Student: The target is an IS66 transposase from Eubacteriales, possibly just one domain, and its site is mostly helical. The binder is a nanobody, numbered sequentially rather than by an antibody scheme.

Target: MDEKFTSFLNDIPVSLHGFVLELDESLIKKGCKREIKTAKSGFVTSYLSAKTGKTLLNYVFRKTGVKMRIYAANVASYDVLLNEFPDKMKKEIVKAGECKKLTGGNCSPTCPAGYTFTMDGVEYKKCRSTAFFHDLNEESSHYIWKLIEAEVLA

Starting nanobody: ELQLVESGGGLVQAGGSLTVSCAASGDTFSDYAIGWSRQAPGKERELVAEIFVLGPIFYADTVKGRFTISRDNAKNTLYLQMNSLKPEDTAMYYCAALRTDPDRGVVYHWGQGTQVTVSG

The two are predicted to dock like this:
């Protein structure tokens, strides 16, 4: 096992090791590339899409625990999945910042546009980096996996 | 179109066991991530267990070690073996299947549910 990956895993609560190891195995089998970087708040472990070479998801450490960011490029098609998310995850999506490019504001000239999607009958235009940035725990892991699987199998 | 029909619910004493089943028809069963969710009166629906297309099996913390999910692709049937049942397991149990469709995005199919009631 890669020494950096072992160090990253040691910072993950033991109860989530099964999720992390199974996701790693599944994504690697699908040809995704893993990258591990050190940031101010801890490791950033990223998986790059086999199809596009762009980041599909990452694990990020915060004061409140480990979070996952999912770059759900096809989320415009996922309204039925989003409707089934637990309330806590829906609240995380609603609290995310709006995408300024999609709502007529200004953003950095190099900022890619965020996402337009529907959840519970409401249309959202959310920032690419914060729209799907969720606390990772037992409950959320099931829905995070569903979201990742939709992106991988699309 | 995939059709899902649950069966096997009923009344059981606390500490007892029960198996619920979900029969699938009308599409290729093995193409779906498939699992069980439950909803108690006045509560939100919660995911209980799921077998994903990519291979892993997930269990909610509240059922780990007590419940076992399995699928029999030859019989197009999903099972949930529930052991050491508690009154808080009382709920309507739904079979659900999920597929990513290139034209429709994520498509869910839900059964009508089967009632499980655990008495003390």
């Amino acid at each position: 096992m890669d020494e950096k990956f072992t160090s990253f895993l040691n910072d993950i609560p033991v109860s989530l090791h099964g999720f992390v190891l199974e996701l790693d195995e599944s994504l690697i089998k699908k040809g995704c590339k893993r990258e591990i970087k050190t940031a101010k708040s801890g490791f950033v472990t990223s998986y790059l899409s086999a199809k596009t070479g762009k980041t599909l998801l990452n694990y990020v450490f915060r004061k409140t625990g480990v979070k996952m960011r999912i770059y759900a490029a096809n989320v415009a098609s996922y309204d039925v999945l989003l409707n089934e998310f637990p309330d806590k995850m829906k609240k995380e999506i609603v609290k995310a910042g709006e995408c300024k490019k999609l709502t007529g504001g200004n953003c950095s000239p190099t900022c890619p546009a965020g996402y337009t999607f529907t959840m519970d009958g409401v249309e959202y235009k959310k920032c690419r980096s914060t729209a799907f940035f969720h606390d990772l725990n037992e409950e959320s892991s099931h829905y995070i996996w569903k979201l990742i699987e939709a992106e991988v199998l699309a | 179109e995939l059709q899902l029909v649950e069966s096997g619910g009923g009344l059981v004493q606390a500490g007892g066991s029960l198996t619920v089943s979900c029969a699938a028809s009308g599409d290729t069963f093995s193409d779906y991530a498939i699992g069980w969710s439950r909803q108690a009166p006045g509560k939100e629906r919660e995911l209980v267990a799921e077998i994903f297309v990519l291979g892993p099996i997930f269990y909610a913390d509240t059922v780990k070690g007590r419940f076992t999910i399995s699928r029999d692709n030859a019989k197009n049937t999903l099972y949930l073996q529930m052991n050491s049942l508690k009154p808080e397991d009382t709920a309507m149990y739904y079979c659900a299947a999920l597929r990513t469709d290139p034209d429709r995005g994520v498509v869910y199919h839900w059964g009508q549910g089967t009632q499980v009631t655990v008495s003390g």

Tutor: All structures and outcomes here are computed predictions, with no binding measured.

Student: Take V53K+P56S+Y108W. On the target, V53 touches E149 and L153, P56 touches W145, and Y108 meets V80, L81, E84 and K146.

Tutor: That is a large predicted loss. The mutant has no reliable placement, so its contacts cannot tell us why.

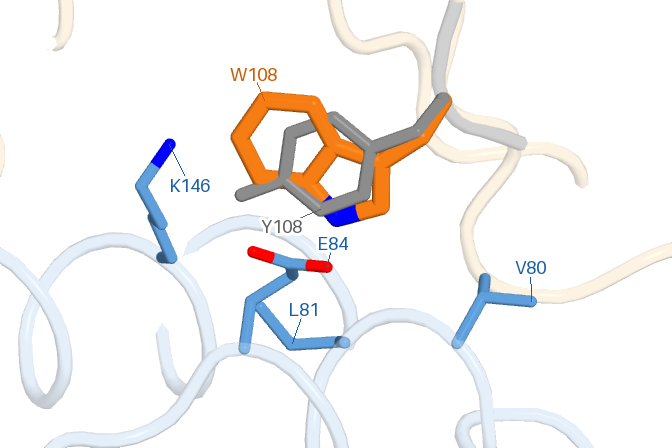
Y108W overlaid on the earlier pose near target V80 and K146, with the old side chain gray, the new orange and target residues blue. The close-ups each come from a single predicted structure, whose polar contacts are dashed; a bond that most other predictions lack is treated as absent in the text.

Student: And F52L+T100V+V107I? F52 lies against target W145, K146 and E149, T100 against L153 and A154, and V107 has no lasting contact.

Tutor: A large predicted gain makes this the current lead. L52 keeps target W145 and K146, V100 meets A150, and I107 stays free. Binder Y108 gains a hydrogen bond to target E84. Compact nonpolar side chains may fit this helix better, though no swap is isolated.

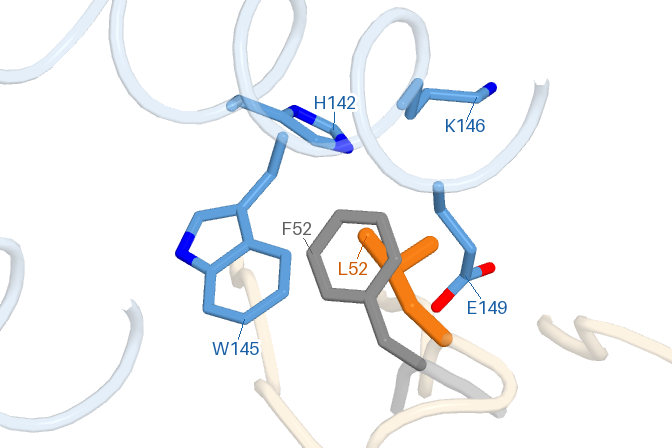
F52L beside target W145, K146 and E149.

Student: What about A33N+G55R+F58Q? A33 grazes target E149, G55 grazes E22, and F58 covers S141, H142 and W145.

Tutor: It is expected to reduce affinity sharply, with no dependable pose. Glutamine may be a poor substitute for a ring against that aromatic patch.

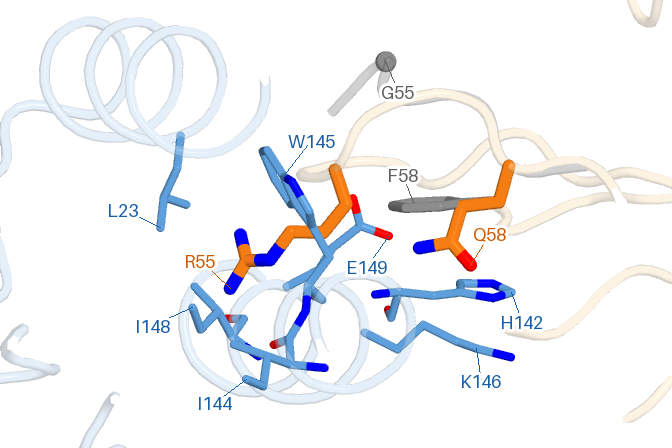
F58Q and G55R overlaid on the earlier pose near target H142 and W145.

Student: And L52E+L54A+G55A? L52 touches target W145 and K146, L54 touches W145 and E149, and G55 skims E22.

Tutor: This mutant is predicted to bind far more weakly. Its position is uncertain, but removing both leucines plausibly strips nonpolar cover from target W145.

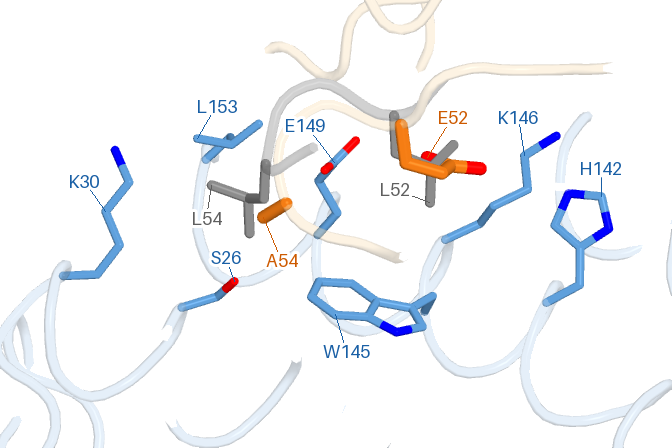
L54A and L52E overlaid on the earlier pose near target W145 and E149.

Student: How does A33F+F58Q+G105S fare? F58 rests on the aromatic patch, while A33 and G105 brush target E149 and S77.

Tutor: The predicted loss is large, and no clear complex emerges. Both mutants carrying F58Q fare badly, which casts suspicion on it without isolating it.

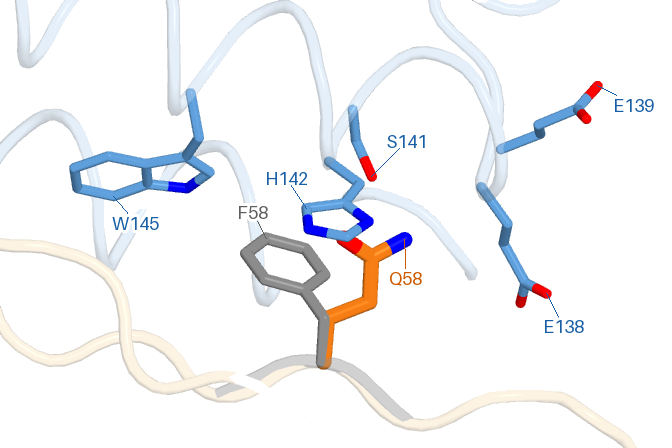
F58Q overlaid on the earlier pose near target S141, H142 and W145.

Student: What of L54N+P56M+Y108R? L54 and P56 share target W145, while Y108 touches V80 and hydrogen-bonds to E84 and K146.

Tutor: Expected affinity falls steeply, leaving the pose unresolved. Asparagine offers less nonpolar surface, and arginine may sit badly near the target's positive K146.

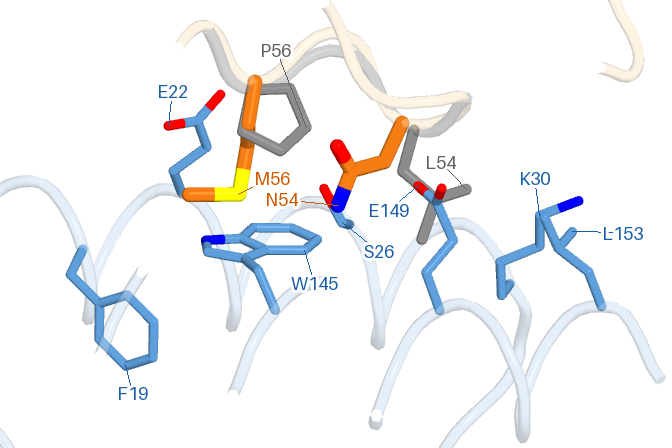
L54N and P56M overlaid on the earlier pose near target E22 and W145.

Student: Consider L98E+V100T+V106I. L98 grazes target K146, V100 touches A150, and V106 meets Y78 and V80, with a backbone hydrogen bond to S77.

Tutor: It brings a large predicted loss. E98 forms a salt bridge with target K146, T100 meets L153 and A154, and I106 meets Y78 and L81. Binder Y108 loses its bond to target E84. Perhaps the bridge cannot repay the cost of taking polar groups out of water.

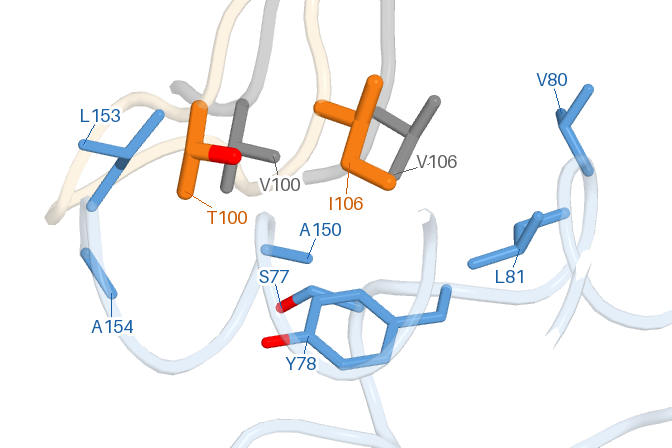
V106I and V100T beside target Y78, L81, L153 and A154.

Student: And P56K+F58N+V106Q? P56 and F58 lean on target W145, and V106 on Y78 and V80.

Tutor: Binding is predicted to be much weaker, with no trustworthy arrangement. Polar side chains probably suit neither of these hydrophobic patches.

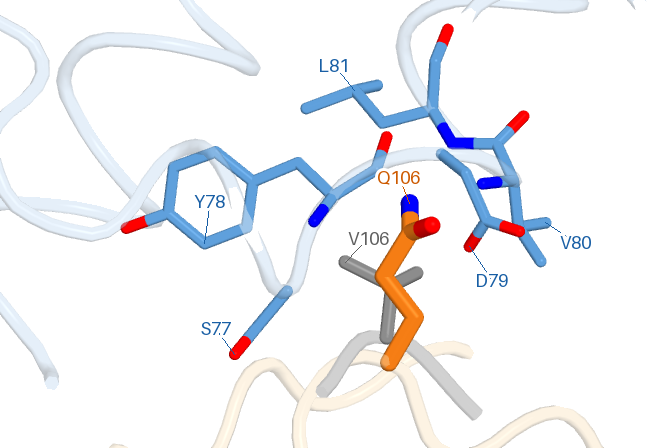
V106Q overlaid on the earlier pose near target Y78 and V80.

Student: What about A33Y+L54N+Y108R? A33 skims target E149, L54 contacts W145 and E149, and Y108 reaches V80, E84 and K146.

Tutor: That is expected to reduce affinity greatly, and the pose is unsettled. L54N+Y108R now fares badly with different companions, suggesting the pair is harmful.

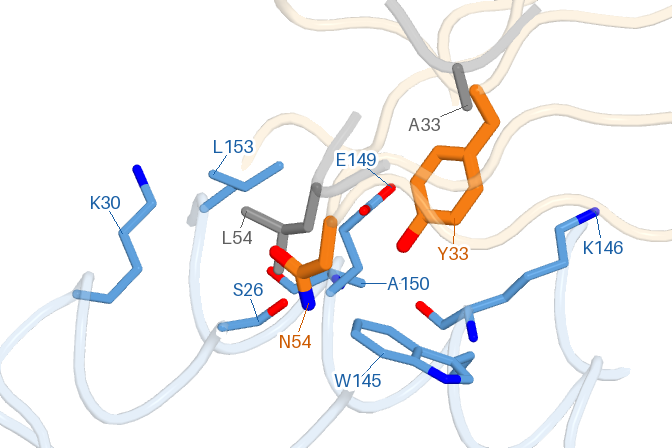
L54N and A33Y overlaid on the earlier pose near target W145 and E149.

Student: And A33H+L54Y+L98Q? L54 sits against target W145 and E149, while A33 and L98 just reach E149 and K146.

Tutor: The result is a large predicted loss, without a credible placement. Two added rings might crowd target E149.

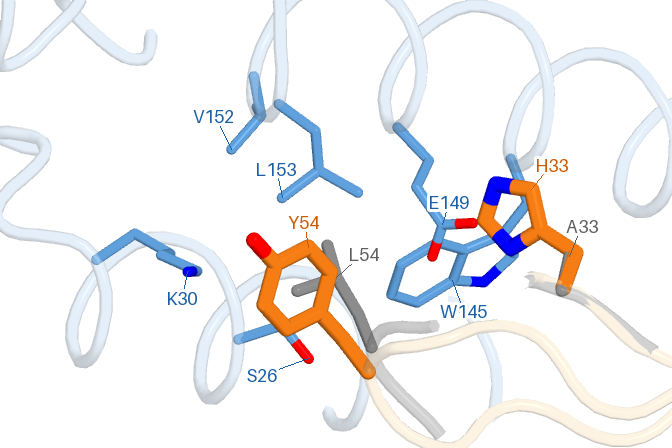
L54Y and A33H overlaid on the earlier pose near target W145 and E149.

Student: How about D31R+L98Q+V106I? D31 has no stable contact, L98 brushes target K146, and V106 engages S77, Y78 and V80.

Tutor: This is expected to enhance affinity and becomes the current lead. R31 stays free, Q98 still brushes target K146, and I106 meets Y78 and L81. Binder V100 adds target L153 and A154, and binder E50 settles against K146, though Y108 loses its bond to E84. Broader packing may explain it. L98Q and V106I also appear in losing mutants, so context seems to matter.

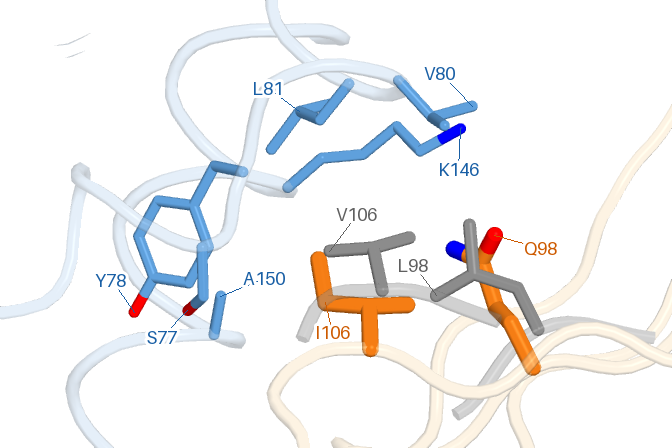
V106I and L98Q beside target Y78, L81 and K146.

Student: What of L52F+Q98A+V100F? L52 touches target W145 and K146, Q98 grazes K146, and V100 meets A150, L153 and A154.

Tutor: It is predicted to bind far more weakly than the current lead. No pose is convincing, but the phenylalanines may be too bulky.

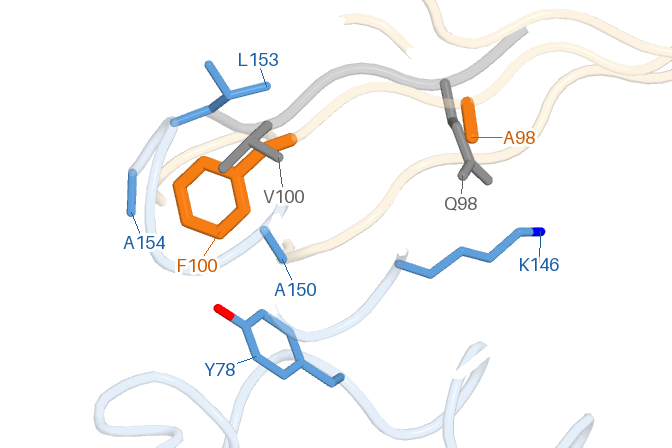
V100F and Q98A beside target K146, A150 and L153.

Student: And L52F+D103R+I106L? L52 rests on target W145 and K146, I106 on Y78 and L81, and D103 has no regular partner.

Tutor: The predicted loss is large. F52 adds target H142 and E149, L106 adds a backbone hydrogen bond to S77, and R103 stays free. However, binder V53 and L54 lose packing against target E149 and W145, respectively. The larger ring may displace its neighbors in CDR2, the second binding loop.

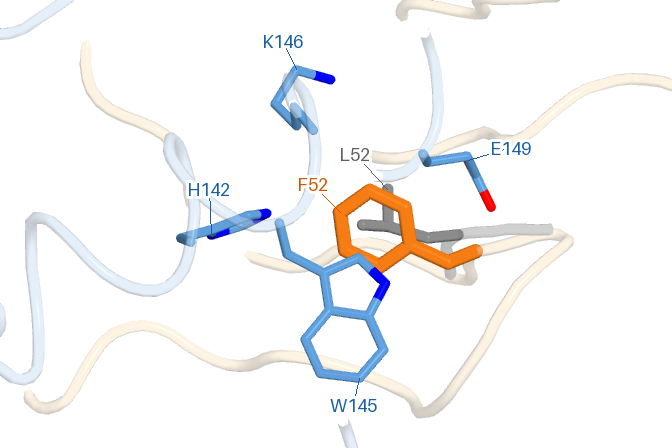
L52F beside target H142, W145, K146 and E149.

Student: How does L54I+P56E+F58W fare? L54 meets target W145 and E149, P56 touches E22 and W145, and F58 covers S141, H142 and W145.

Tutor: Predicted affinity drops sharply, and the placement is uncertain. Glutamate may repel target E22, while the other swaps may spoil the fit around W145.

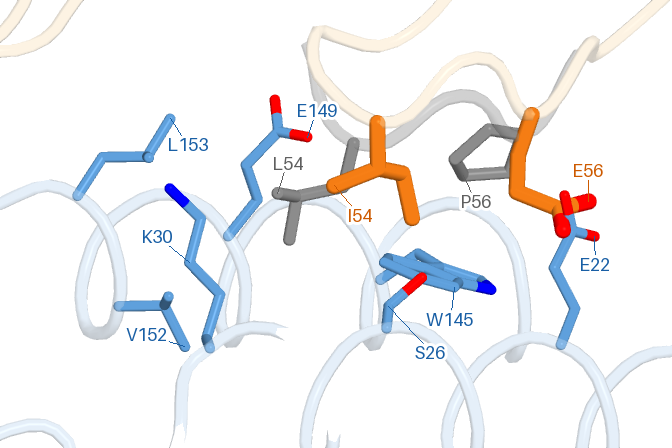
L54I and P56E overlaid on the earlier pose near target E22, W145 and E149.

Student: Consider Q98F+D103G+I106L. Q98 skims target K146, D103 lacks a steady partner, and I106 touches Y78 and L81.

Tutor: That is expected to reduce affinity, though less severely. F98 presses on target K146, L106 keeps Y78 and L81, and G103 stays free. Binder V100 loses target L153, which may outweigh the added packing.

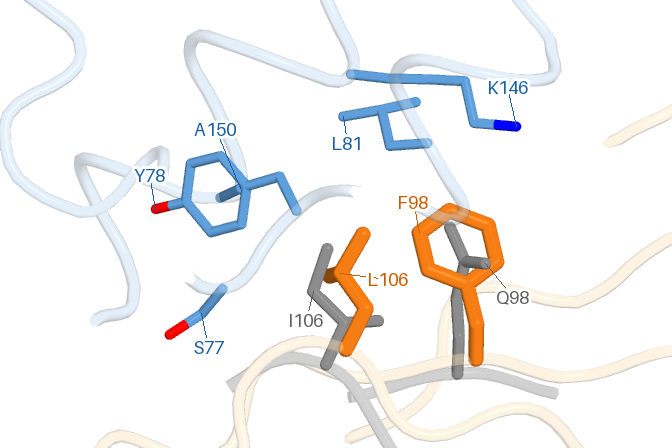
I106L and Q98F beside target Y78, L81 and K146.

Student: And E50D+L54G+V100R? E50 hydrogen-bonds to target H142 and forms a salt bridge with K146. L54 touches target W145 and E149, and V100 meets A150, L153 and A154.

Tutor: It gives a large predicted loss, with no settled pose. Aspartate may fall short of those partners, glycine offers no side chain, and arginine brings charge to a nonpolar patch.

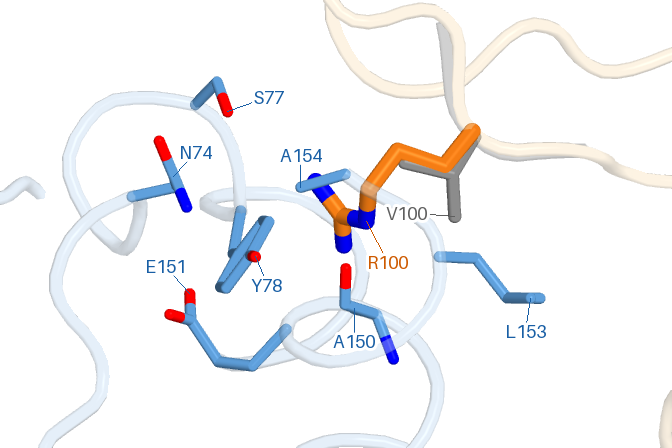
V100R overlaid on the earlier pose near target A150, L153 and A154.

Student: What about L54R+I106M+Y108M? L54 lies against target W145 and E149, I106 against Y78 and L81, and Y108 against V80.

Tutor: This mutant is predicted to bind much more weakly, and its arrangement is unclear. Long, flexible side chains may fit less snugly than the branched and aromatic ones they replace.

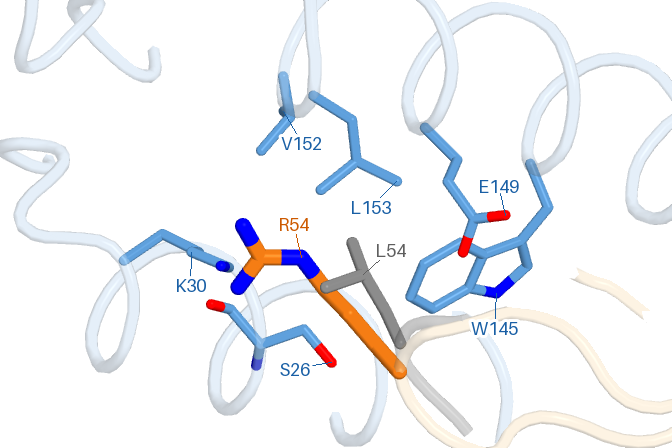
L54R overlaid on the earlier pose near target K30, W145 and E149.

Student: Which design is best overall?

Tutor: The one carrying D31R+F52L+L98Q+T100V+V106I+V107I. It has a confidently modelled interface and is predicted to bind far more tightly than the start.

Final nanobody: ELQLVESGGGLVQAGGSLTVSCAASGDTFSRYAIGWSRQAPGKERELVAEILVLGPIFYADTVKGRFTISRDNAKNTLYLQMNSLKPEDTAMYYCAAQRVDPDRGIIYHWGQGTQVTVSG

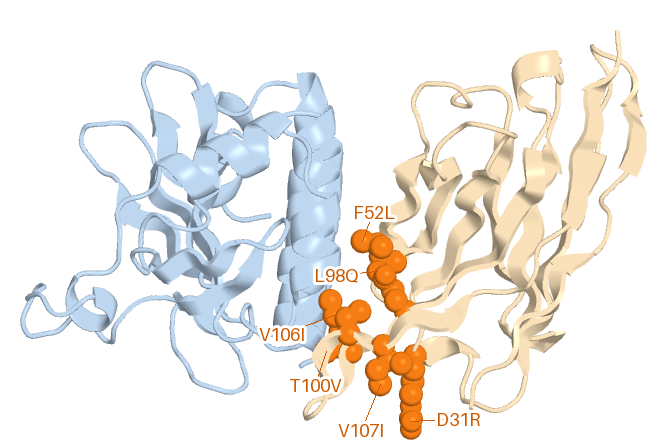
The final complex, with the target pale blue, the binder pale orange and side chains that differ from the start as orange spheres.

Student: So what does this target want from a binder?

Tutor: The predictions favor nonpolar cover around target W145, supplied by binder L52, L54, P56 and F58, with backbone hydrogen bonds from V53 and L54 to target E149. Complementary charges sit alongside: binder E50 pairs with target K146, and binder K64 with target E138. In CDR3, they favor compact V100 against target A150, L153 and A154, branched I106 against Y78 and L81, and aromatic Y108 against V80.

They argue against extra bulk at binder positions 52 and 100, and against polar or charged side chains on the hydrophobic patches. Every mutant replacing binder A33, L54, P56, F58 or Y108 is a large predicted loss, though the swaps always come in groups, so each one's share remains an inference.